# Designing a minibinder for a GyrI-like protein

The target is the GyrI-like small molecule binding domain-containing protein of Actinoplanes rishiriensis.

Target sequence: MDQTRAVPAPVPVTSDAEVIVVERTYVAGLRASVPVTEVRDWTRQALPVVAATLRDAGVRPSGPPMSELRPRSDGALQVTVGYPVSRPPVGLALTHAVLPAGIAVRAVHIGPHESIQSTYDRLVEWLTGHHRPAGPALWEQYIIGPDVARTAAACKTAILCPQDGQPAEAR

Starting binder: SRRRRRRRLARELERALEAFPESHADPGALEEAVDRLLEDEEVDDDDIDDAMRIVRIFMIALRR

All structures and effects on binding here are computer predictions, untested in the laboratory.

## 1. Ala10→Asn/Asp50→Gln

Predicted binding is weaker, and the starting binder remains the working design. Binder Ala10 has no steady contact, while Asp50 forms a salt bridge with target Arg40 that neutral glutamine cannot make. The mutant has no reliable pose, so the cause is uncertain.

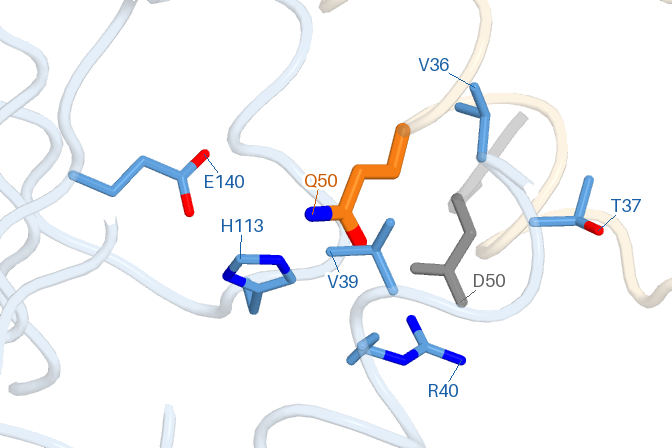
Asp50→Gln near target Val39 and Arg40, with the old side chain gray, the new one orange and target residues blue. Here and below, any dashes link polar atoms that lie close in one sampled model; a bond that most other predictions lack is treated as absent in the text.

## 2. Arg6→His/Asp49→Glu

This pair is expected to hurt and is dropped. In the working design, Arg6 has no lasting target contact and Asp49 rests against target Glu114. Glutamate keeps the charge on a longer arm, but the mutant cannot be placed confidently enough to show the consequences.

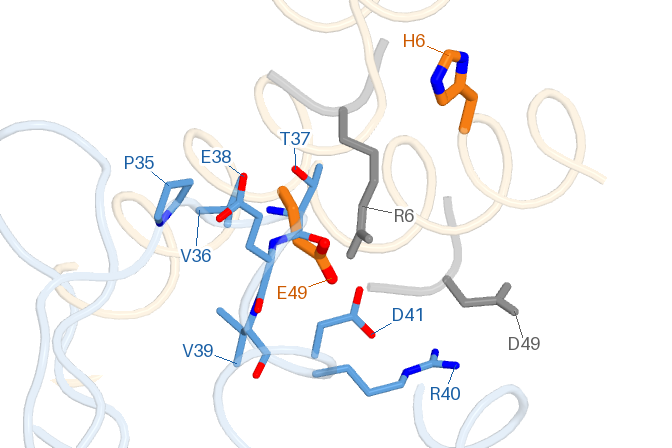
Arg6→His/Asp49→Glu laid onto the earlier pose, with target Thr37, Arg40 and Asp41.

## 3. Asp47→Pro/Ile57→Val

The mutant is predicted to bind more weakly and is discarded, again without a trustworthy pose. Binder Ile57 lies against target Leu69, Pro71 and Tyr120, and valine is one carbon smaller. Asp47 makes no steady contact, but proline there could disturb the binder's third helix.

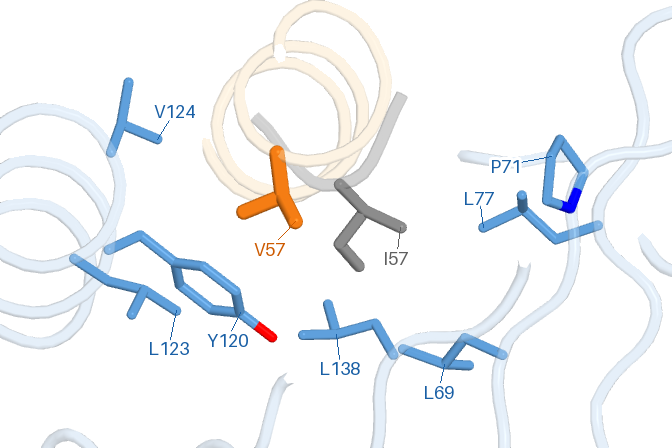
Ile57→Val among target Leu69, Pro71 and Tyr120.

## 4. Ile54→Val/Phe58→Tyr/Ala61→Ile

These third-helix mutations are predicted to be advantageous and enter the working design. Tyr58 keeps phenylalanine's packing against target Pro71 and Gly75 and adds hydrogen bonds to the backbone of Arg72, Gly75 and Ala76. Binder Ile61 adds target Ala137 to alanine's partners, Pro71 and Pro136, while the smaller Val54 retains target Val36 but loses Val39 and Leu77. The new hydrogen bonds and fuller packing plausibly share the credit.

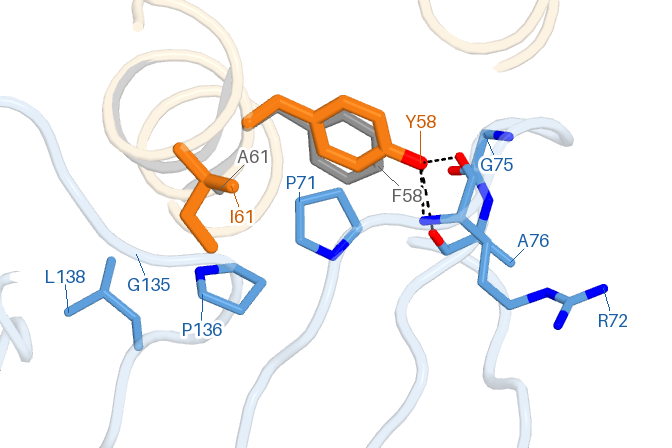
Phe58→Tyr/Ala61→Ile beside target Pro71, Arg72, Gly75 and Pro136.

## 5. Asp46→Glu/Asp50→Asn

Predicted binding is about the same, so the working design stands. Binder Glu46 preserves the salt bridge to target Arg40 and escapes the like charge of Glu114. Binder Asn50 only grazes the target, giving up aspartate's contact with Thr37 and its hydrogen bond to the Arg40 backbone. The effects may cancel.

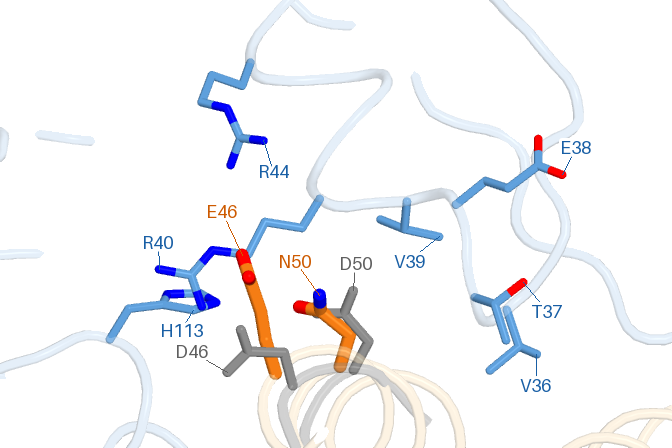
Asp46→Glu/Asp50→Asn near target Thr37 and Arg40.

## 6. Met52→Arg

This single mutation is expected to help and is kept. Both side chains merely brush target Gln117, so local contacts do not explain the gain. Elsewhere, binder Arg6 acquires hydrogen bonds to target Thr37 and a salt bridge to Asp41, suggesting an indirect effect.

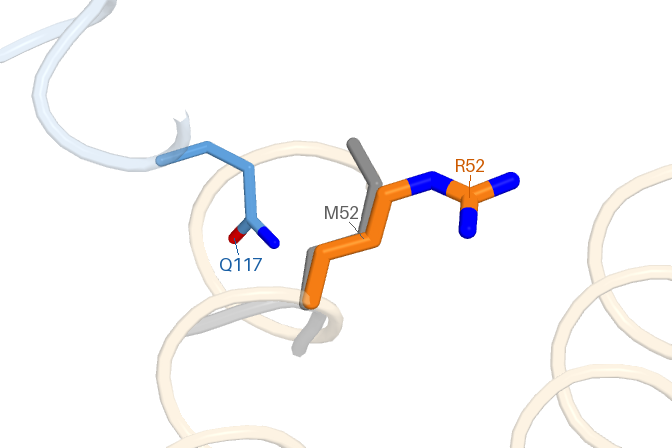
Met52→Arg beside target Gln117.

## 7. Ala10→Asn/Ile57→Val

Predicted binding is stronger, and both mutations are adopted. Where binder Ala10 simply touches target Thr37, asparagine also meets Pro35 and hydrogen-bonds to the backbone of Val36 and Thr37 and to the Thr37 and Glu38 side chains. An amide, both donor and acceptor, suits such a loop. Binder Val57 loses target Leu77 but keeps its other hydrophobic neighbours. Both mutations appeared earlier in poorer mutants, so their companions or background evidently matter.

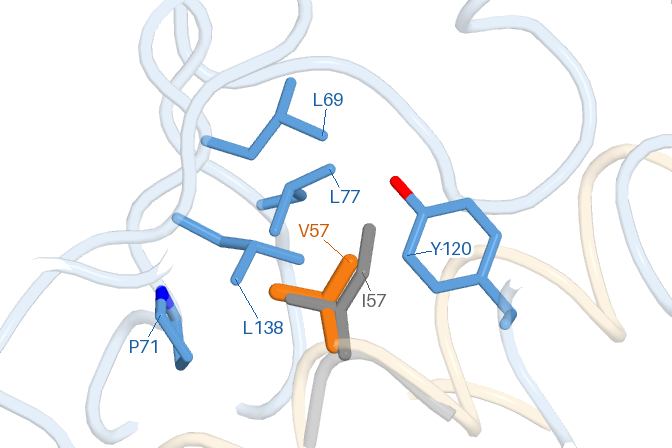
Ile57→Val among target Leu69, Pro71, Leu77, Tyr120 and Leu138.

## 8. Pro21→Val/Arg53→Met

The pair is predicted to be advantageous and is carried forward. In the first helix, Val21 reaches target Ser73, where proline had no steady contact. Binder Met53 still lies against target Val39 and Tyr120 but surrenders arginine's hydrogen bond to His113 and salt bridge to Glu140. An uncharged chain may be cheaper to bury here, although Val21 could equally be responsible.

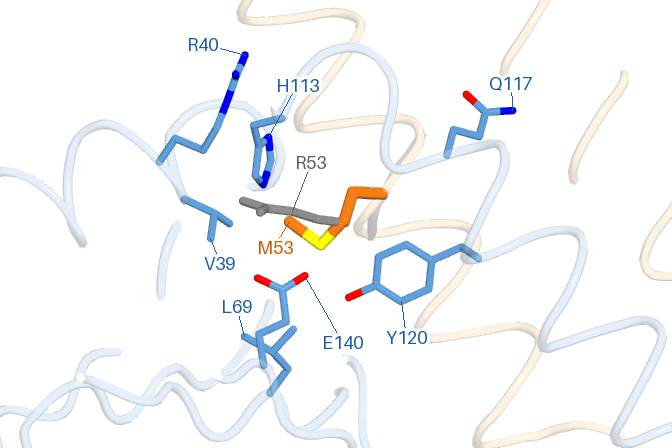
Arg53→Met near target Val39, His113, Tyr120 and Glu140.

## 9. Arg6→Ser/Glu14→Ser

Two serines are predicted to be tolerated, but are not retained. Binder Ser6 loses arginine's hydrogen bonds to target Thr37 and its salt bridge to Asp41, so those links appear dispensable. Binder Ser14 trades packing against target Ala76 for a hydrogen bond to the Gly75 backbone, which may compensate.

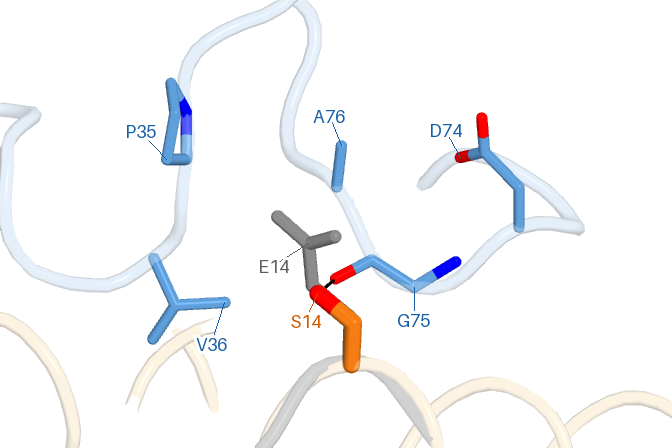
Glu14→Ser beside target Gly75 and Ala76.

## 10. Asn10→Asp/Tyr58→Met

Predicted binding is far weaker, and the mutant is rejected. Binder Asp10 keeps most of asparagine's contacts but replaces the hydrogen bond to target Glu38 with a nearby like charge. Binder Met58 still touches target Pro71 and Gly75 but, lacking a hydroxyl, loses tyrosine's hydrogen bonds to the backbone. Either change could be costly.

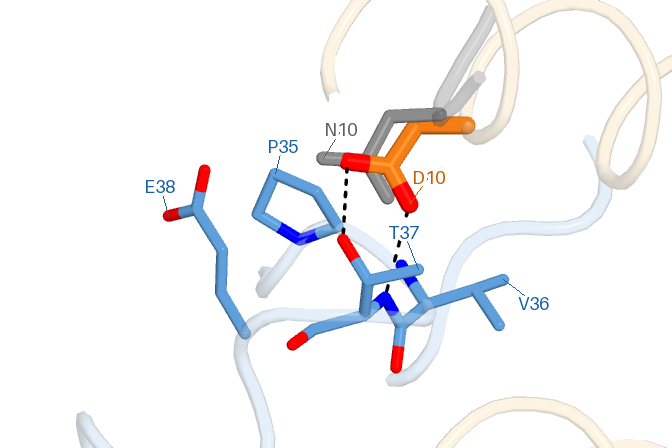
Asn10→Asp against target Pro35, Val36, Thr37 and Glu38.

## 11. His24→Lys/Pro27→Asn

These mutations are expected to help and join the working design. Position 24 is in a binder loop and 27 in the second helix, and neither steadily touches the target before or after. The contacts offer no explanation; an effect on the binder's own fold is possible.

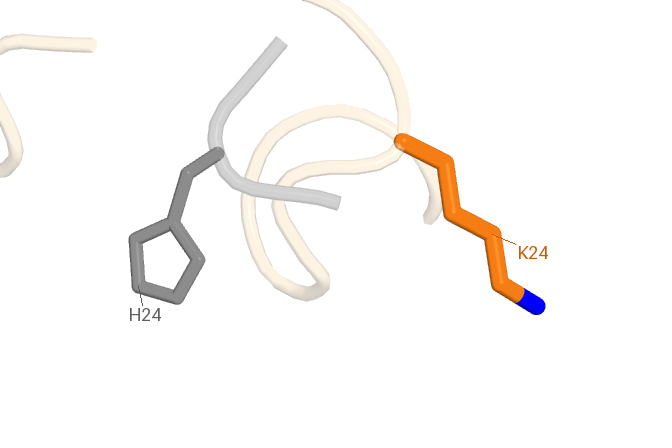
His24→Lys with the old binder laid onto the new pose and no target residue close enough to draw.

## 12. Asp50→Tyr/Arg63→Trp

The two aromatics are predicted to be severely damaging and are left out. Binder Tyr50 spreads across target Val36, Val39, Arg40 and His113, losing aspartate's backbone hydrogen bonds and Arg40 salt bridge. Binder Asp46 and Asp49 also lose polar links to that arginine, hinting at crowding. Near the binder's end, Trp63 exchanges a hydrogen bond to the target Arg132 backbone for contact with Thr128.

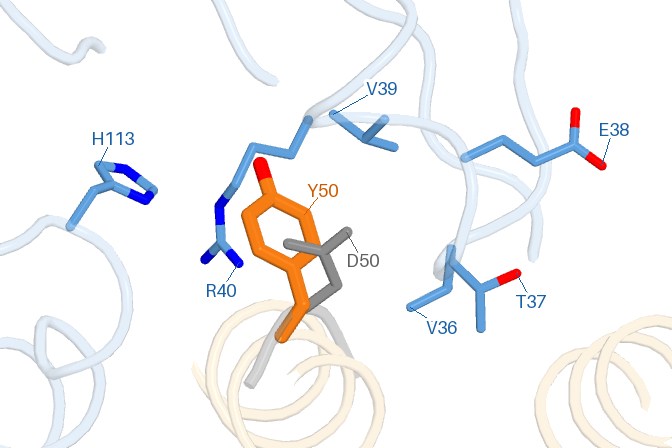
Asp50→Tyr near target Val36, Val39, Arg40 and His113.

## 13. Arg6→Lys/Glu18→Gln/Asp50→Leu

Predicted binding holds roughly steady, and the working design is unchanged. Binder Lys6 touches target Thr37 instead of pairing with Asp41, while Gln18 stays against target Asp74. Binder Leu50 packs against target Thr37, Val39 and Arg40 without aspartate's polar bonds. New hydrogen bonds from binder Asp49 to the backbone of target Ile116 and Gln117 may offset the losses.

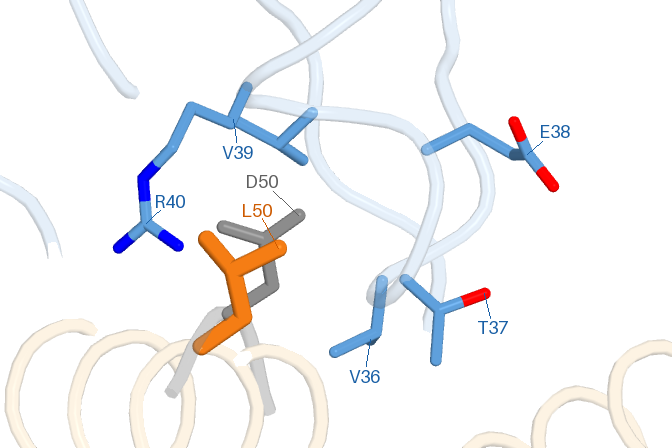
Asp50→Leu beside target Thr37, Val39 and Arg40.

## 14. Glu18→Gln/Asp35→Glu/Asp50→Leu

This combination is also predicted to be tolerated without gain and is set aside. Binder Gln18 now hydrogen-bonds to the target Asp74 backbone, and binder position 35 stays off the interface. Leu50 again forfeits the polar bonds while touching target Thr37 and Arg40, suggesting that position 50 need not be charged.

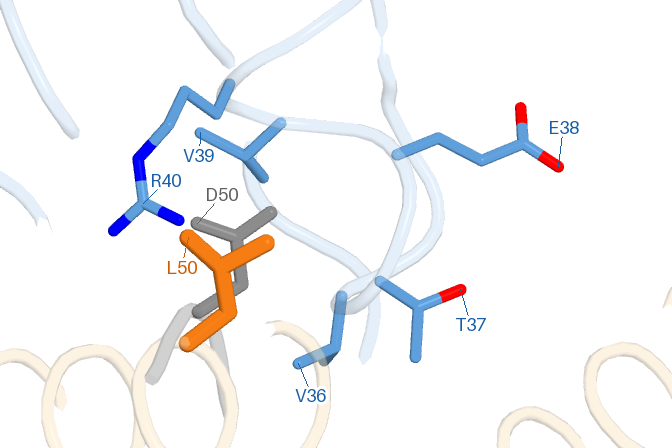
Asp50→Leu near target Thr37 and Arg40.

## 15. Asn10→Met/Val54→Trp

The mutant is expected to hurt binding badly and goes no further. Binder Met10 retains only contact with target Thr37, losing all of asparagine's hydrogen bonds. Binder Trp54 adds target Val39 to Val36 and Leu77, but binder Leu13, Glu14 and Leu17 lose contacts. The large ring may be displacing the first helix.

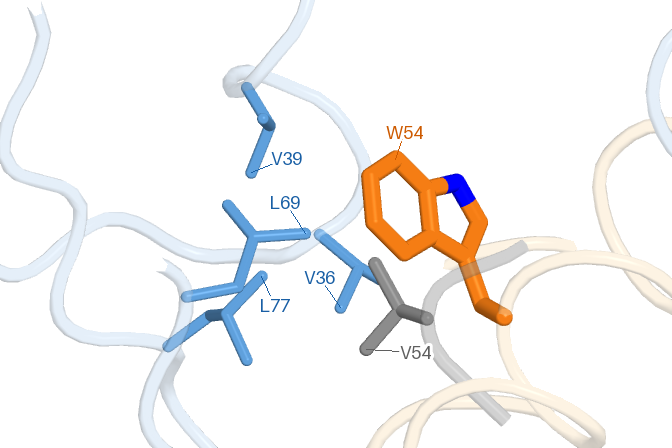
Val54→Trp among target Val36, Val39 and Leu77.

## 16. Glu18→Pro

Predicted binding is much weaker, so Glu18 stays. Proline touches target Ser73 and Gly75 as well as glutamate's partner Asp74, yet binder Val21 loses target Ser73 and Asp50 loses its hydrogen bonds to the target backbone. Proline lacks the amide hydrogen a helix needs, and probably distorts the first helix.

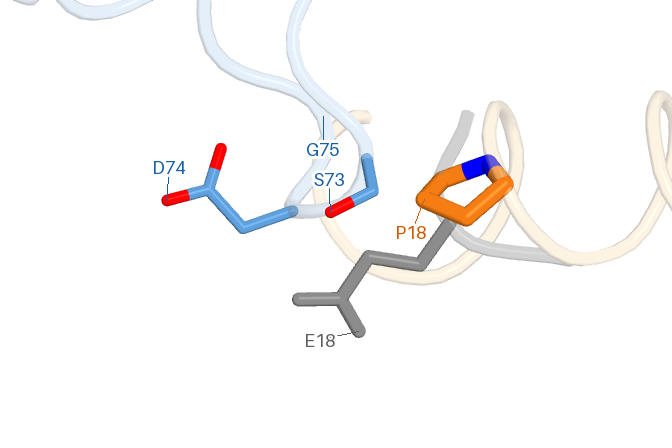
Glu18→Pro beside target Ser73, Asp74 and Gly75.

## 17. Ile60→Gly/Ile61→Met

This pair is predicted to be highly damaging and is abandoned. Binder Ile60 packs against target Leu123, Val124, Leu127 and Leu138, and Ile61 against target Pro71, Pro136, Ala137 and Leu138. No dependable pose emerges for the mutant, but glycine would plausibly vacate a hydrophobic patch and loosen the helix.

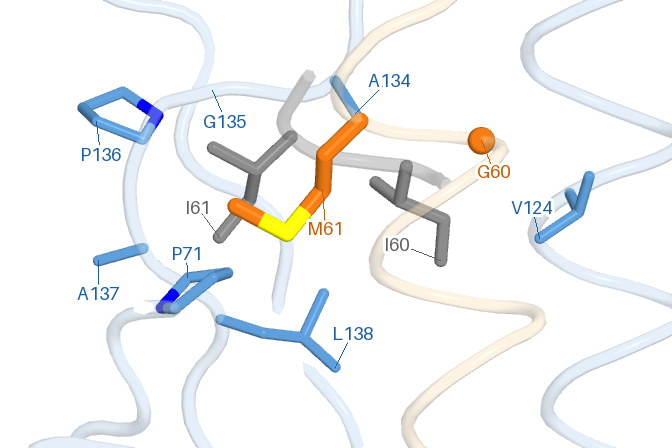
Ile60→Gly/Ile61→Met near target Pro71, Val124, Pro136 and Leu138.

## 18. Leu62→Ser/Arg63→Tyr

Predicted binding is essentially unchanged, and neither mutation is kept. Binder Ser62 gives up a marginal contact with target Pro71. Binder Tyr63 swaps the hydrogen bond to the target Arg132 backbone for one to His131, and packs against Thr128, His131, Arg132 and Pro133. Extra contact at this edge seems to bring little.

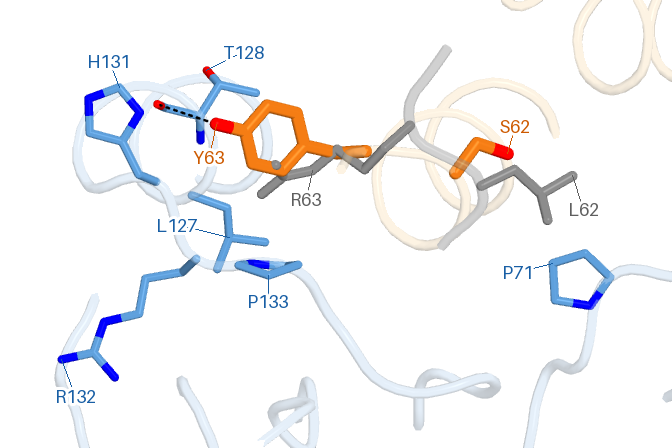
Leu62→Ser/Arg63→Tyr near target Pro71, Thr128, His131 and Arg132.

## 19. Leu9→Met/Asp47→Phe

The pair is expected to hurt and is dropped. Binder Leu9 and Asp47 both touch target Thr37; Phe47 keeps that contact but Met9 does not. Binder Asp46 also loses a hydrogen bond to target Arg40, and Val54 loses target Leu77, suggesting slightly altered seating.

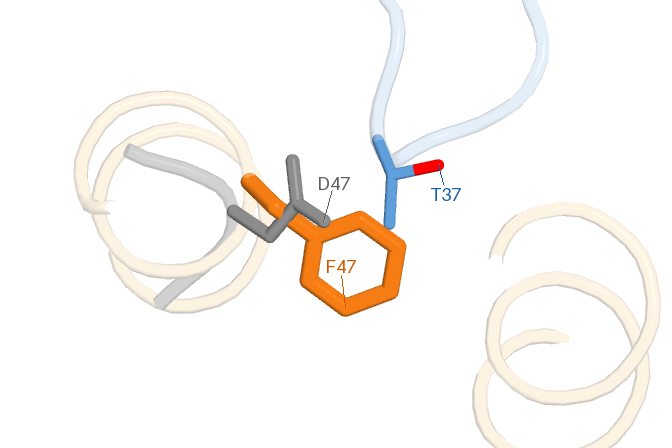
Asp47→Phe beside target Thr37.

## What the predictions favor

The best design is mutant 11, with a confidently modelled interface and far stronger predicted binding than the starting binder.

Final binder: SRRRRRRRLNRELERALEAFVESKADNGALEEAVDRLLEDEEVDDDDIDDARMVVRVYMIILRR

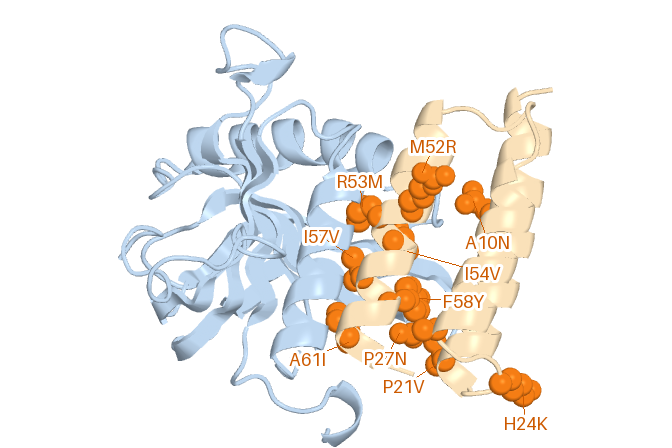
The final complex, with the target pale blue, the binder pale orange and side chains that differ from the start as orange spheres.

The predictions favor a third helix with an aliphatic face. Binder Met53, Val54 and Val57 cover target Val36, Val39, Leu69, Leu77 and Tyr120, while Ile60 and Ile61 cover target Leu123, Val124, Leu127, Pro136 and Leu138. Two neutral hydrogen-bonding residues grip the target's loops: Asn10 at Val36 to Glu38, and Tyr58 at Arg72, Gly75 and Ala76. Binder aspartates 46, 49 and 50 pair with target Arg40, and Arg56 with target Asp121. Binder positions 6, 14, 50, 62 and 63 accept some substitutions, and Arg52 is favored despite minimal contact.

Proline at binder position 18 is clearly disfavored. The other warnings come from paired mutations and are less certain: avoid aspartate or methionine at 10, large aromatics at 47, 50 or 54, loss of the tyrosine at 58, and glycine at 60. More contact alone does not mean stronger predicted binding.